Substitutions in a minibinder against a Microcystis aeruginosa isomerase

The starting design is a 94-residue helical minibinder that lays its first two helices across a loop-rich face of N-(5'-phosphoribosyl)anthranilate isomerase from Microcystis aeruginosa. Nothing here has been tested at the bench: the structures and all effects on binding are model predictions.

Target: MRIKICGITQPDQGRAIATCGATALGFILVPSSPRYVKIEQINAITAAIPDKIDFIGVFADEQPEIIQQIIVKTPLTSVQLHGKESPEYCQRLRQLLPDREIIKALRIKDRESWEKSAIYFNSVDTLLLDAYHPQLLGGTGHTLDWQALASFSPPLPWFLAGGLNPDNISEALTRLHPQGIDVSSGVERSPGDKDLKKVALLLERLQKFRDQ

Starting binder: MSIEQRFRREFFREKRRLINEFLRRMREEGITDLDLERRLLRILRGVFLEYRFRLRRALRNGASEEELREIIREFREALIKAYEEFMERVRRAR

Backbone model:
């Protein structure tokens, strides 16, 4: 199982999280994010982390040529597209970065959102499906959203994302069969500041699913 | 395009092609169990990471084109072998 901890901003935390058993670290390259990091910060964080860890750069609605310029200056292994990037945009980016994983993030709130994911199947390597709805009235949002994904079977790997934390991860993985998970705020003290105790607890709870 | 870019591109193209083909074959045999697909993808990712490391090392060391082609051939063969062994185990368990 792939285990992605996103929003890494501090070198000591990046190293500790990788040592703890994460398989991927995410870096936010969206300037409006409280978790935003620059190229120099990414290079400082990754300098002492093994080659087996994936480093995933997160962009939203950036020009593909600018993504290429950033990627070639970093050890980033993957590009995550978190905006409104089209399949044609993804194909263009693949031409510019043929040796990088391209991940398309999609917000999933209903069957229509799920069906829209199919337009990406031939233009990206991996999906990231955000199923979190923190403000649904009536108190049924989390269970309903995961039920909507239960029959989801795309012909490519995918990450489950959206509000995952140590307290809900076991229920999510009992209901759903993603190839990986993505966790950010669910293991933080504040934006960009990871709580290493929560990270350790998350990874402890994942052990029974890593071998299945 | 440089030698490095050419071989990195071919490596990812072969990965994408073979994984898509294996998932298609698995589903055509009526094997649609999501746990089995997840397990297959985990196995294939292990092969990918091993050969990505070998290719990166060979490129850093100035390997010849013949050496780089051999790495990609071995990668293709390793993916096929991993898939065939997995499917043999799945068919026996049915």
């Amino acid at each position: 199982m792939r285990i992605k901890i996103c929003g890494i901003t501090q070198p000591d935390q990046g190293r500790a999280i990788a040592t703890c058993g994460a398989t991927a670290l995410g870096f936010i390259l969206v300037p409006s994010s409280p978790r935003y990091v620059k190229i120099e910060q990414i290079n400082a964080i990754t300098a002492a982390i093994p080659d087996k860890i994936d480093f995933i750069g997160v962009f939203a609605d950036e020009q593909p040529e600018i993504i290429q310029q950033i990627i070639v200056k970093t050890p980033l292994t993957s590009v995550q597209l978190h905006g409104k990037e089209s399949p044609e945009y993804c194909q263009r980016l693949r031409q510019l970065l043929p040796d990088r994983e391209i991940i398309k993030a999609l917000r999933i709130k209903d069957r229509e959102s799920w069906e829209k994911s199919a337009i990406y199947f031939n233009s990206v390597d991996t999906l990231l499906l955000d199923a979190y709805h923190p403000q649904l009235l009536g108190g049924t949002g989390h269970t309903l959203d995961w039920q909507a994904l239960a029959s989801f079977s795309p012909p490519l790997p995918w990450f489950l994302a959206g509000g995952l934390n140590p307290d809900n991860i076991s229920e999510a993985l009992t209901r759903l069969h993603p190839q990986g998970i993505d966790v950010s705020s669910g293991v933080e003290r504040s934006p960009g500041d990871k709580d290493l105790k929560k990270v350790a607890l998350l990874l402890e709870r994942l052990q029974k699913f890593r071998d299945q | 395009m440089s030698i490095e870019q050419r071989f990195r591109r071919e490596f990812f193209r072969e990965k994408r092609r073979l994984i898509n083909e294996f998932l298609r074959r698995m589903r055509e045999e009526g094997i649609t169990d999501l746990d089995l697909e997840r397990r297959l993808l985990r196995i294939l990712r292990g092969v990918f990471l091993e050969y990505r490391f070998r290719l990166r090392r060979a490129l850093r060391n100035g390997a010849s084109e013949e050496e780089l082609r051999e790495i990609i051939r071995e990668f293709r063969e390793a993916l096929i072998k991993a898939y065939e062994e997995f499917m043999e185990r799945v068919r026996r368990a049915r």

Helix 1 runs from the target's Pro98–Arg100 loop to its Ser153–Pro155 loop. Helix 2 passes the target's His177, Gln179 and C-terminus, then reaches Arg2 and Asp54. Each variant is compared with the template, meaning the best design so far. Substitutions always refer to the binder.

1. p.Arg16Glu changes a helix 1 arginine that forms a salt bridge with target Asp125, hydrogen-bonds to the Arg100 backbone and rests against Arg94 despite their like charges. The variant is predicted to bind much worse, with no reliable placement on the target. An acid might seem a good partner for Arg94, but it probably repels Asp125 and cannot donate the backbone hydrogen bond.

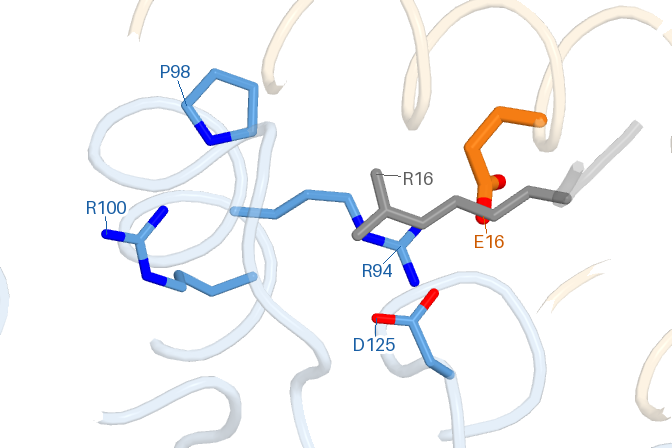
p.Arg16Glu near Arg94, Arg100 and Asp125, with the old side chain gray, the new one orange and target residues blue. In every panel, a dashed line is a polar contact in that particular model; only those that persist from model to model count as bonds in the text.

2. p.Arg16Lys keeps a positive charge at the position linking target Asp125 and the Arg100 backbone. Predicted binding is sharply reduced, and the model cannot settle on a pose. Charge alone seems insufficient: lysine's single amine probably cannot bridge partners the way arginine's broad guanidinium group does.

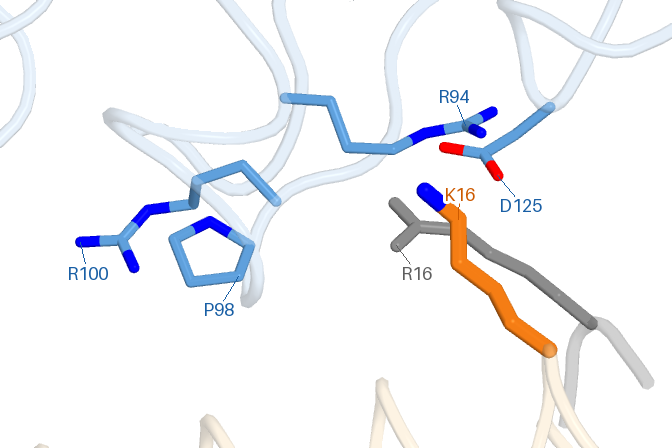
p.Arg16Lys with target Arg94, Pro98, Arg100 and Asp125.

3. p.Arg16Ala trims the same side chain, which touches target Arg94, Arg100 and Asp125, to a methyl group. It ranks far worse, again without a dependable pose. Alanine brings neither charge nor bulk, so losing arginine's interactions appears to be damaging in itself.

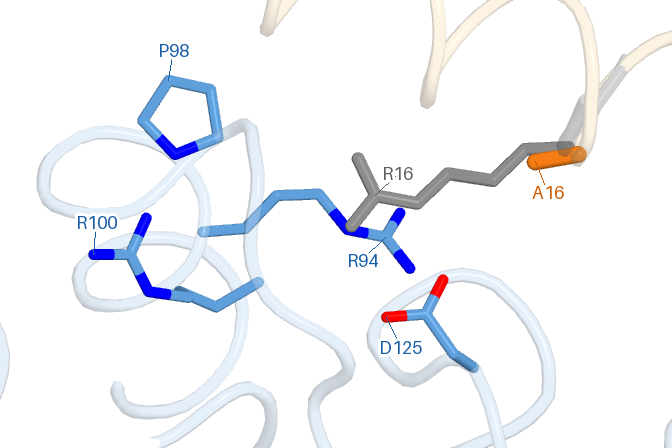
p.Arg16Ala overlaid on the template's pose, beside target Arg94, Arg100 and Asp125.

4. p.Arg38Asn shortens a helix 2 residue that lies against target His177 and Gln179 and hydrogen-bonds to the Gln212 backbone. By the model, this variant is less likely to bind. Asn38 hydrogen-bonds to Gln179 and the His177 backbone but misses Gln212, and the distant salt bridge from binder Arg8 to target Asp99 disappears. The shorter side chain may seat the binder differently.

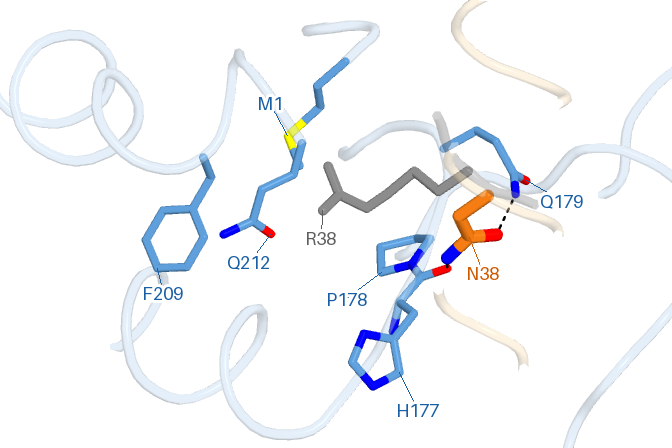
p.Arg38Asn among target His177, Pro178, Gln179 and Gln212.

5. p.Phe53His replaces a helix 2 phenylalanine that has no consistent contact with the target. Predicted binding is improved. His53 lies against target Asp51 and hydrogen-bonds to it, while binder Arg42 picks up contact with Asp211. Histidine keeps a flat ring but adds a donor, which plausibly suits the neighboring carboxylate. This variant becomes the template.

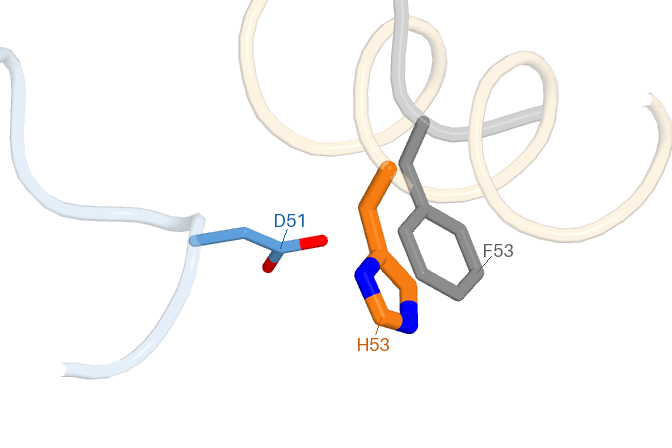
p.Phe53His beside target Asp51.

6. p.Leu34Met alters a helix 2 residue nestled against target Ser153 and His177. The variant ranks better and is carried forward. Met34 touches the same residues, and binder Arg27 recovers hydrogen bonds to the Ser153 side chain and backbone, present at the start but absent from the preceding template. Removing leucine's branch may let this loop settle against Arg27.

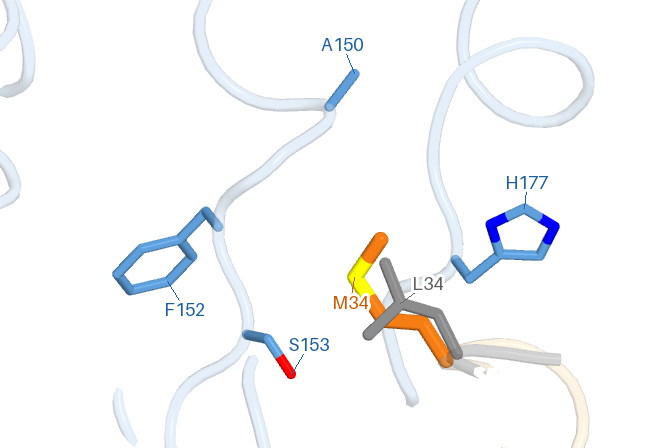
p.Leu34Met with target Ala150, Phe152, Ser153 and His177.

7. p.Arg38His puts a ring in place of the arginine, which now contacts target His177, Pro178 and Gln212, including a hydrogen bond to the Gln212 backbone. The substitution is predicted to impair binding severely. Like asparagine, His38 hydrogen-bonds to Gln179 and the His177 backbone. Binder Arg60 gains a salt bridge with target Asp51, but Arg27 loses its bonds to Ser153 and Pro154. Both shorter residues thus seem to gain local bonds at the expense of the wider fit.

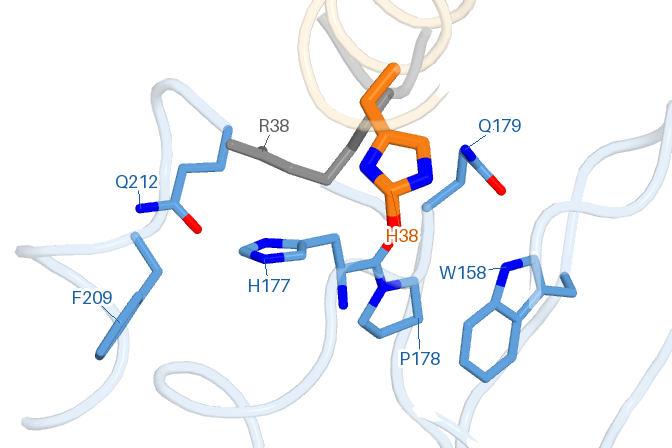
p.Arg38His near target His177, Pro178, Gln179 and Gln212.

8. p.Leu59Ile swaps isomers late in helix 2, where the leucine makes no lasting target contact. Predicted binding is essentially unchanged, so the template keeps leucine. Ile59 also stays clear of the target, which probably explains the indifference.

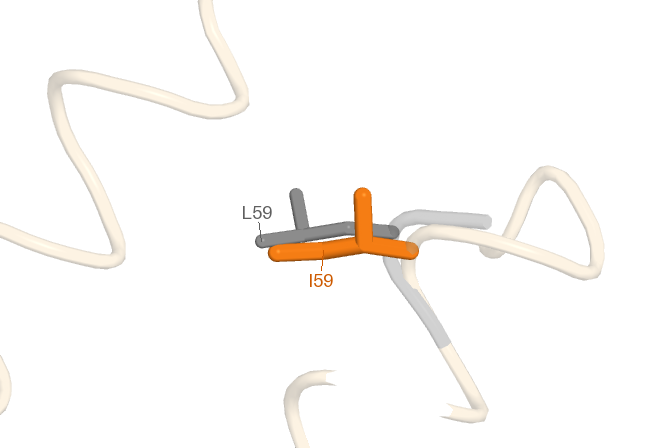
p.Leu59Ile, with no target residue near enough to draw.

9. p.Leu23Phe enlarges a helix 1 residue that only grazes target Pro155 and Leu156. This variant is predicted to bind far worse. Phe23 does rest on Pro155, and binder Glu37 gains a hydrogen bond to Ser153, but Arg27 loses its bonds to Ser153 and Pro154. In this template, fitting the ring may displace Arg27 from the loop.

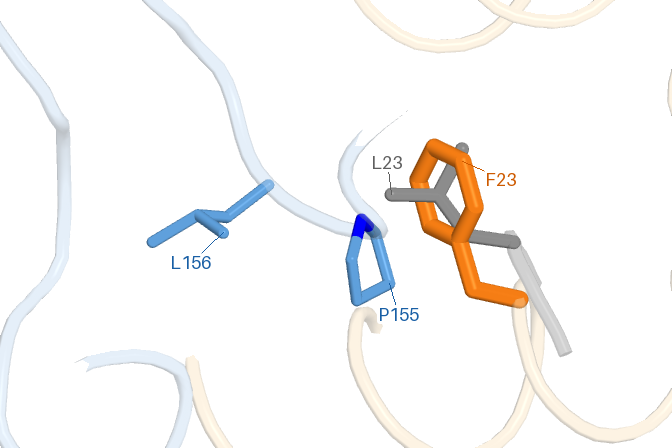
p.Leu23Phe beside target Pro155 and Leu156.

10. p.Arg42Asn changes a helix 2 arginine that lies against target Asp211 and hydrogen-bonds to the Arg210 backbone. The model makes this variant more likely to bind, and it becomes the template. Asn42 merely brushes target Met1, Gln179 and Gln212. Binder Arg38 loses its packing against Gln212, while Asp35 gains a hydrogen bond to target His177. The benefit may be indirect, with a compact polar residue letting helix 2 settle toward His177.

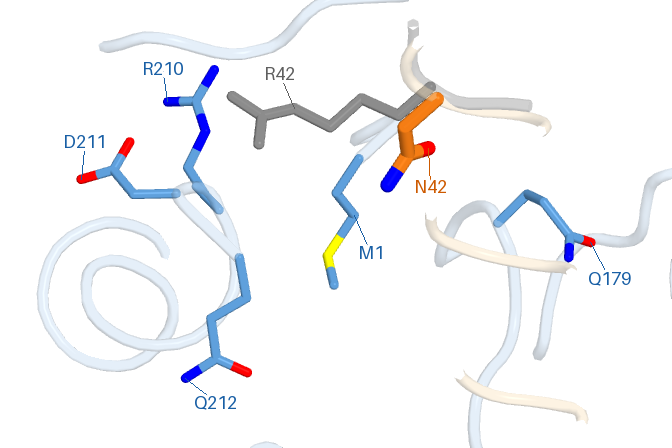
p.Arg42Asn with target Met1, Gln179, Arg210, Asp211 and Gln212.

11. p.Met34Ala removes most of the side chain touching target Ser153 and His177. It ranks about the same, and methionine stays. Ala34 keeps the His177 contact but gives up Ser153. This suggests that methionine's earlier advantage comes more from shedding leucine's shape than from extra packing, although the two comparisons use different templates.

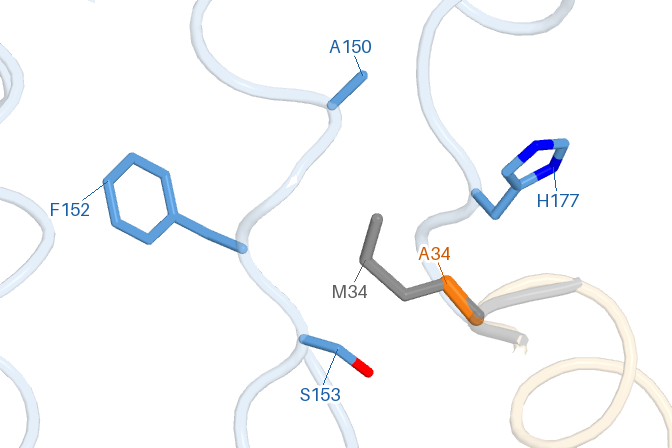
p.Met34Ala near target Ala150, Phe152, Ser153 and His177.

12. p.Asn42Val places a branched hydrophobic residue where asparagine lightly touches target Met1, Gln179 and Gln212. Predicted binding is greatly reduced. Val42 only skims Met1, and binder Asp35 loses both its hydrogen bond and its packing with target His177. Shortness is evidently not enough. This largely polar spot may need asparagine's amide, and of the three residues tried, only asparagine comes with the Asp35 bond.

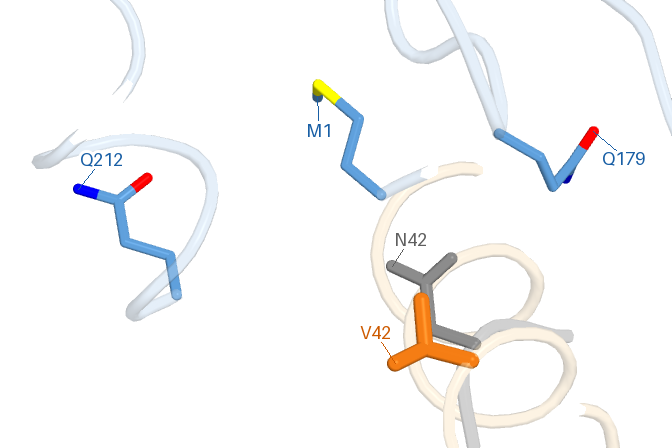
p.Asn42Val beside target Met1, Gln179 and Gln212.

13. p.Arg16Trp tries a large aromatic where arginine pairs with target Asp125, lies against Arg94 and now hydrogen-bonds to the backbones of both Pro98 and Arg100. The variant is much less likely to bind, by the model, and has no trustworthy pose. Tryptophan offers bulk and one donor, but presumably cannot reproduce the charged network.

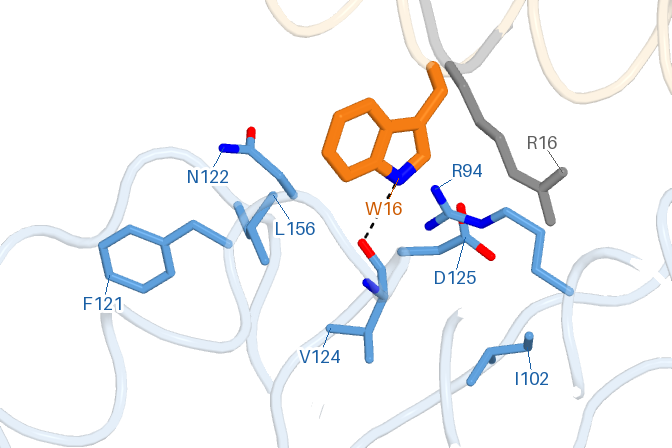
p.Arg16Trp with nearby target residues including Arg94, Phe121, Asp125 and Leu156.

14. p.Leu23Phe returns, this time in the template carrying Asn42, where leucine still makes only glancing contact with target Pro155 and Leu156. Predicted binding is about unchanged, and leucine is retained. Phe23 now lies against both residues without costing Arg27 its bonds. The templates differ only at position 42, so the ring's effect appears to depend on how the rest of the binder sits. Even here, the added packing brings no clear gain.

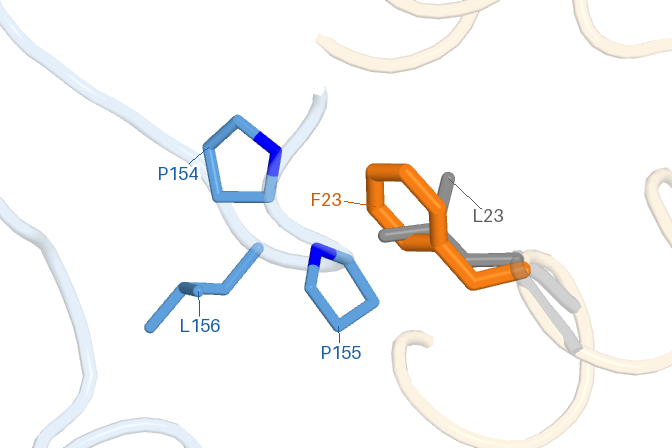
p.Leu23Phe near target Pro154, Pro155 and Leu156.

15. p.Arg27Asp reverses the charge of a helix 1 residue that hydrogen-bonds to target Ser153 and the backbones of Ser153 and Pro154, while lying against Pro155. It ranks far worse. Asp27 makes no persistent target contact, probably because it is too short and cannot donate to backbone carbonyls. This fits variants 7 and 9, where losing the same bonds accompanies large predicted setbacks.

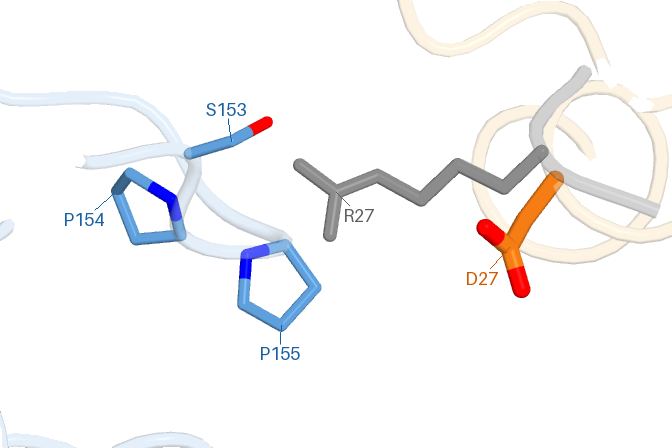
p.Arg27Asp facing target Ser153, Pro154 and Pro155.

The best design is variant 10, p.Leu34Met/p.Arg42Asn/p.Phe53His. It is predicted to bind far better than the start, and its interface is modelled with confidence.

Final binder: MSIEQRFRREFFREKRRLINEFLRRMREEGITDMDLERRLLNILRGVFLEYRHRLRRALRNGASEEELREIIREFREALIKAYEEFMERVRRAR

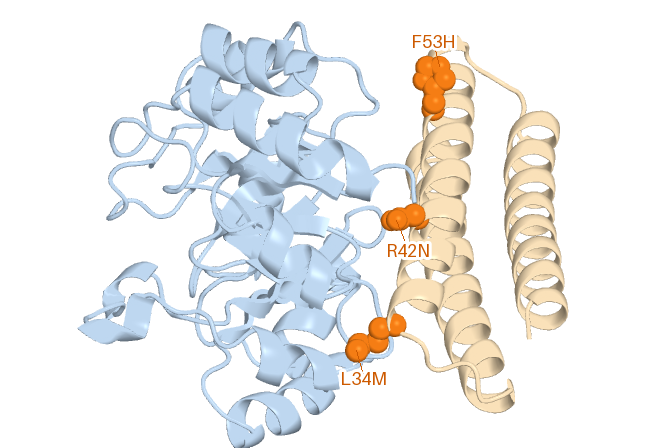
The final complex, with the target pale blue, the binder pale orange and side chains that differ from the start as orange spheres.

For this target, the predictions favor arginine at three binder positions: Arg16 between target Asp125 and the Pro98/Arg100 backbone, Arg27 on the Ser153–Pro155 loop, and Arg38 across His177–Gln179. They also favor histidine at 53 facing Asp51, an unbranched methionine or alanine at 34, and asparagine at 42, which accompanies a bond from binder Asp35 to target His177. Binder Arg8 pairs with target Asp99, Arg45 and Arg52 pair with Asp54, and Phe12 and Leu41 add packing, though none of these was varied.

The predictions argue against replacing Arg16, even with lysine, and against an acid at 27, shorter residues at 38 or valine at 42. Phenylalanine at 23 is neutral at best, and isoleucine at 59 makes no difference. Above all, they favor changes that leave the existing hydrogen bonds to the target's loops intact, since a new local contact can come with a larger loss elsewhere.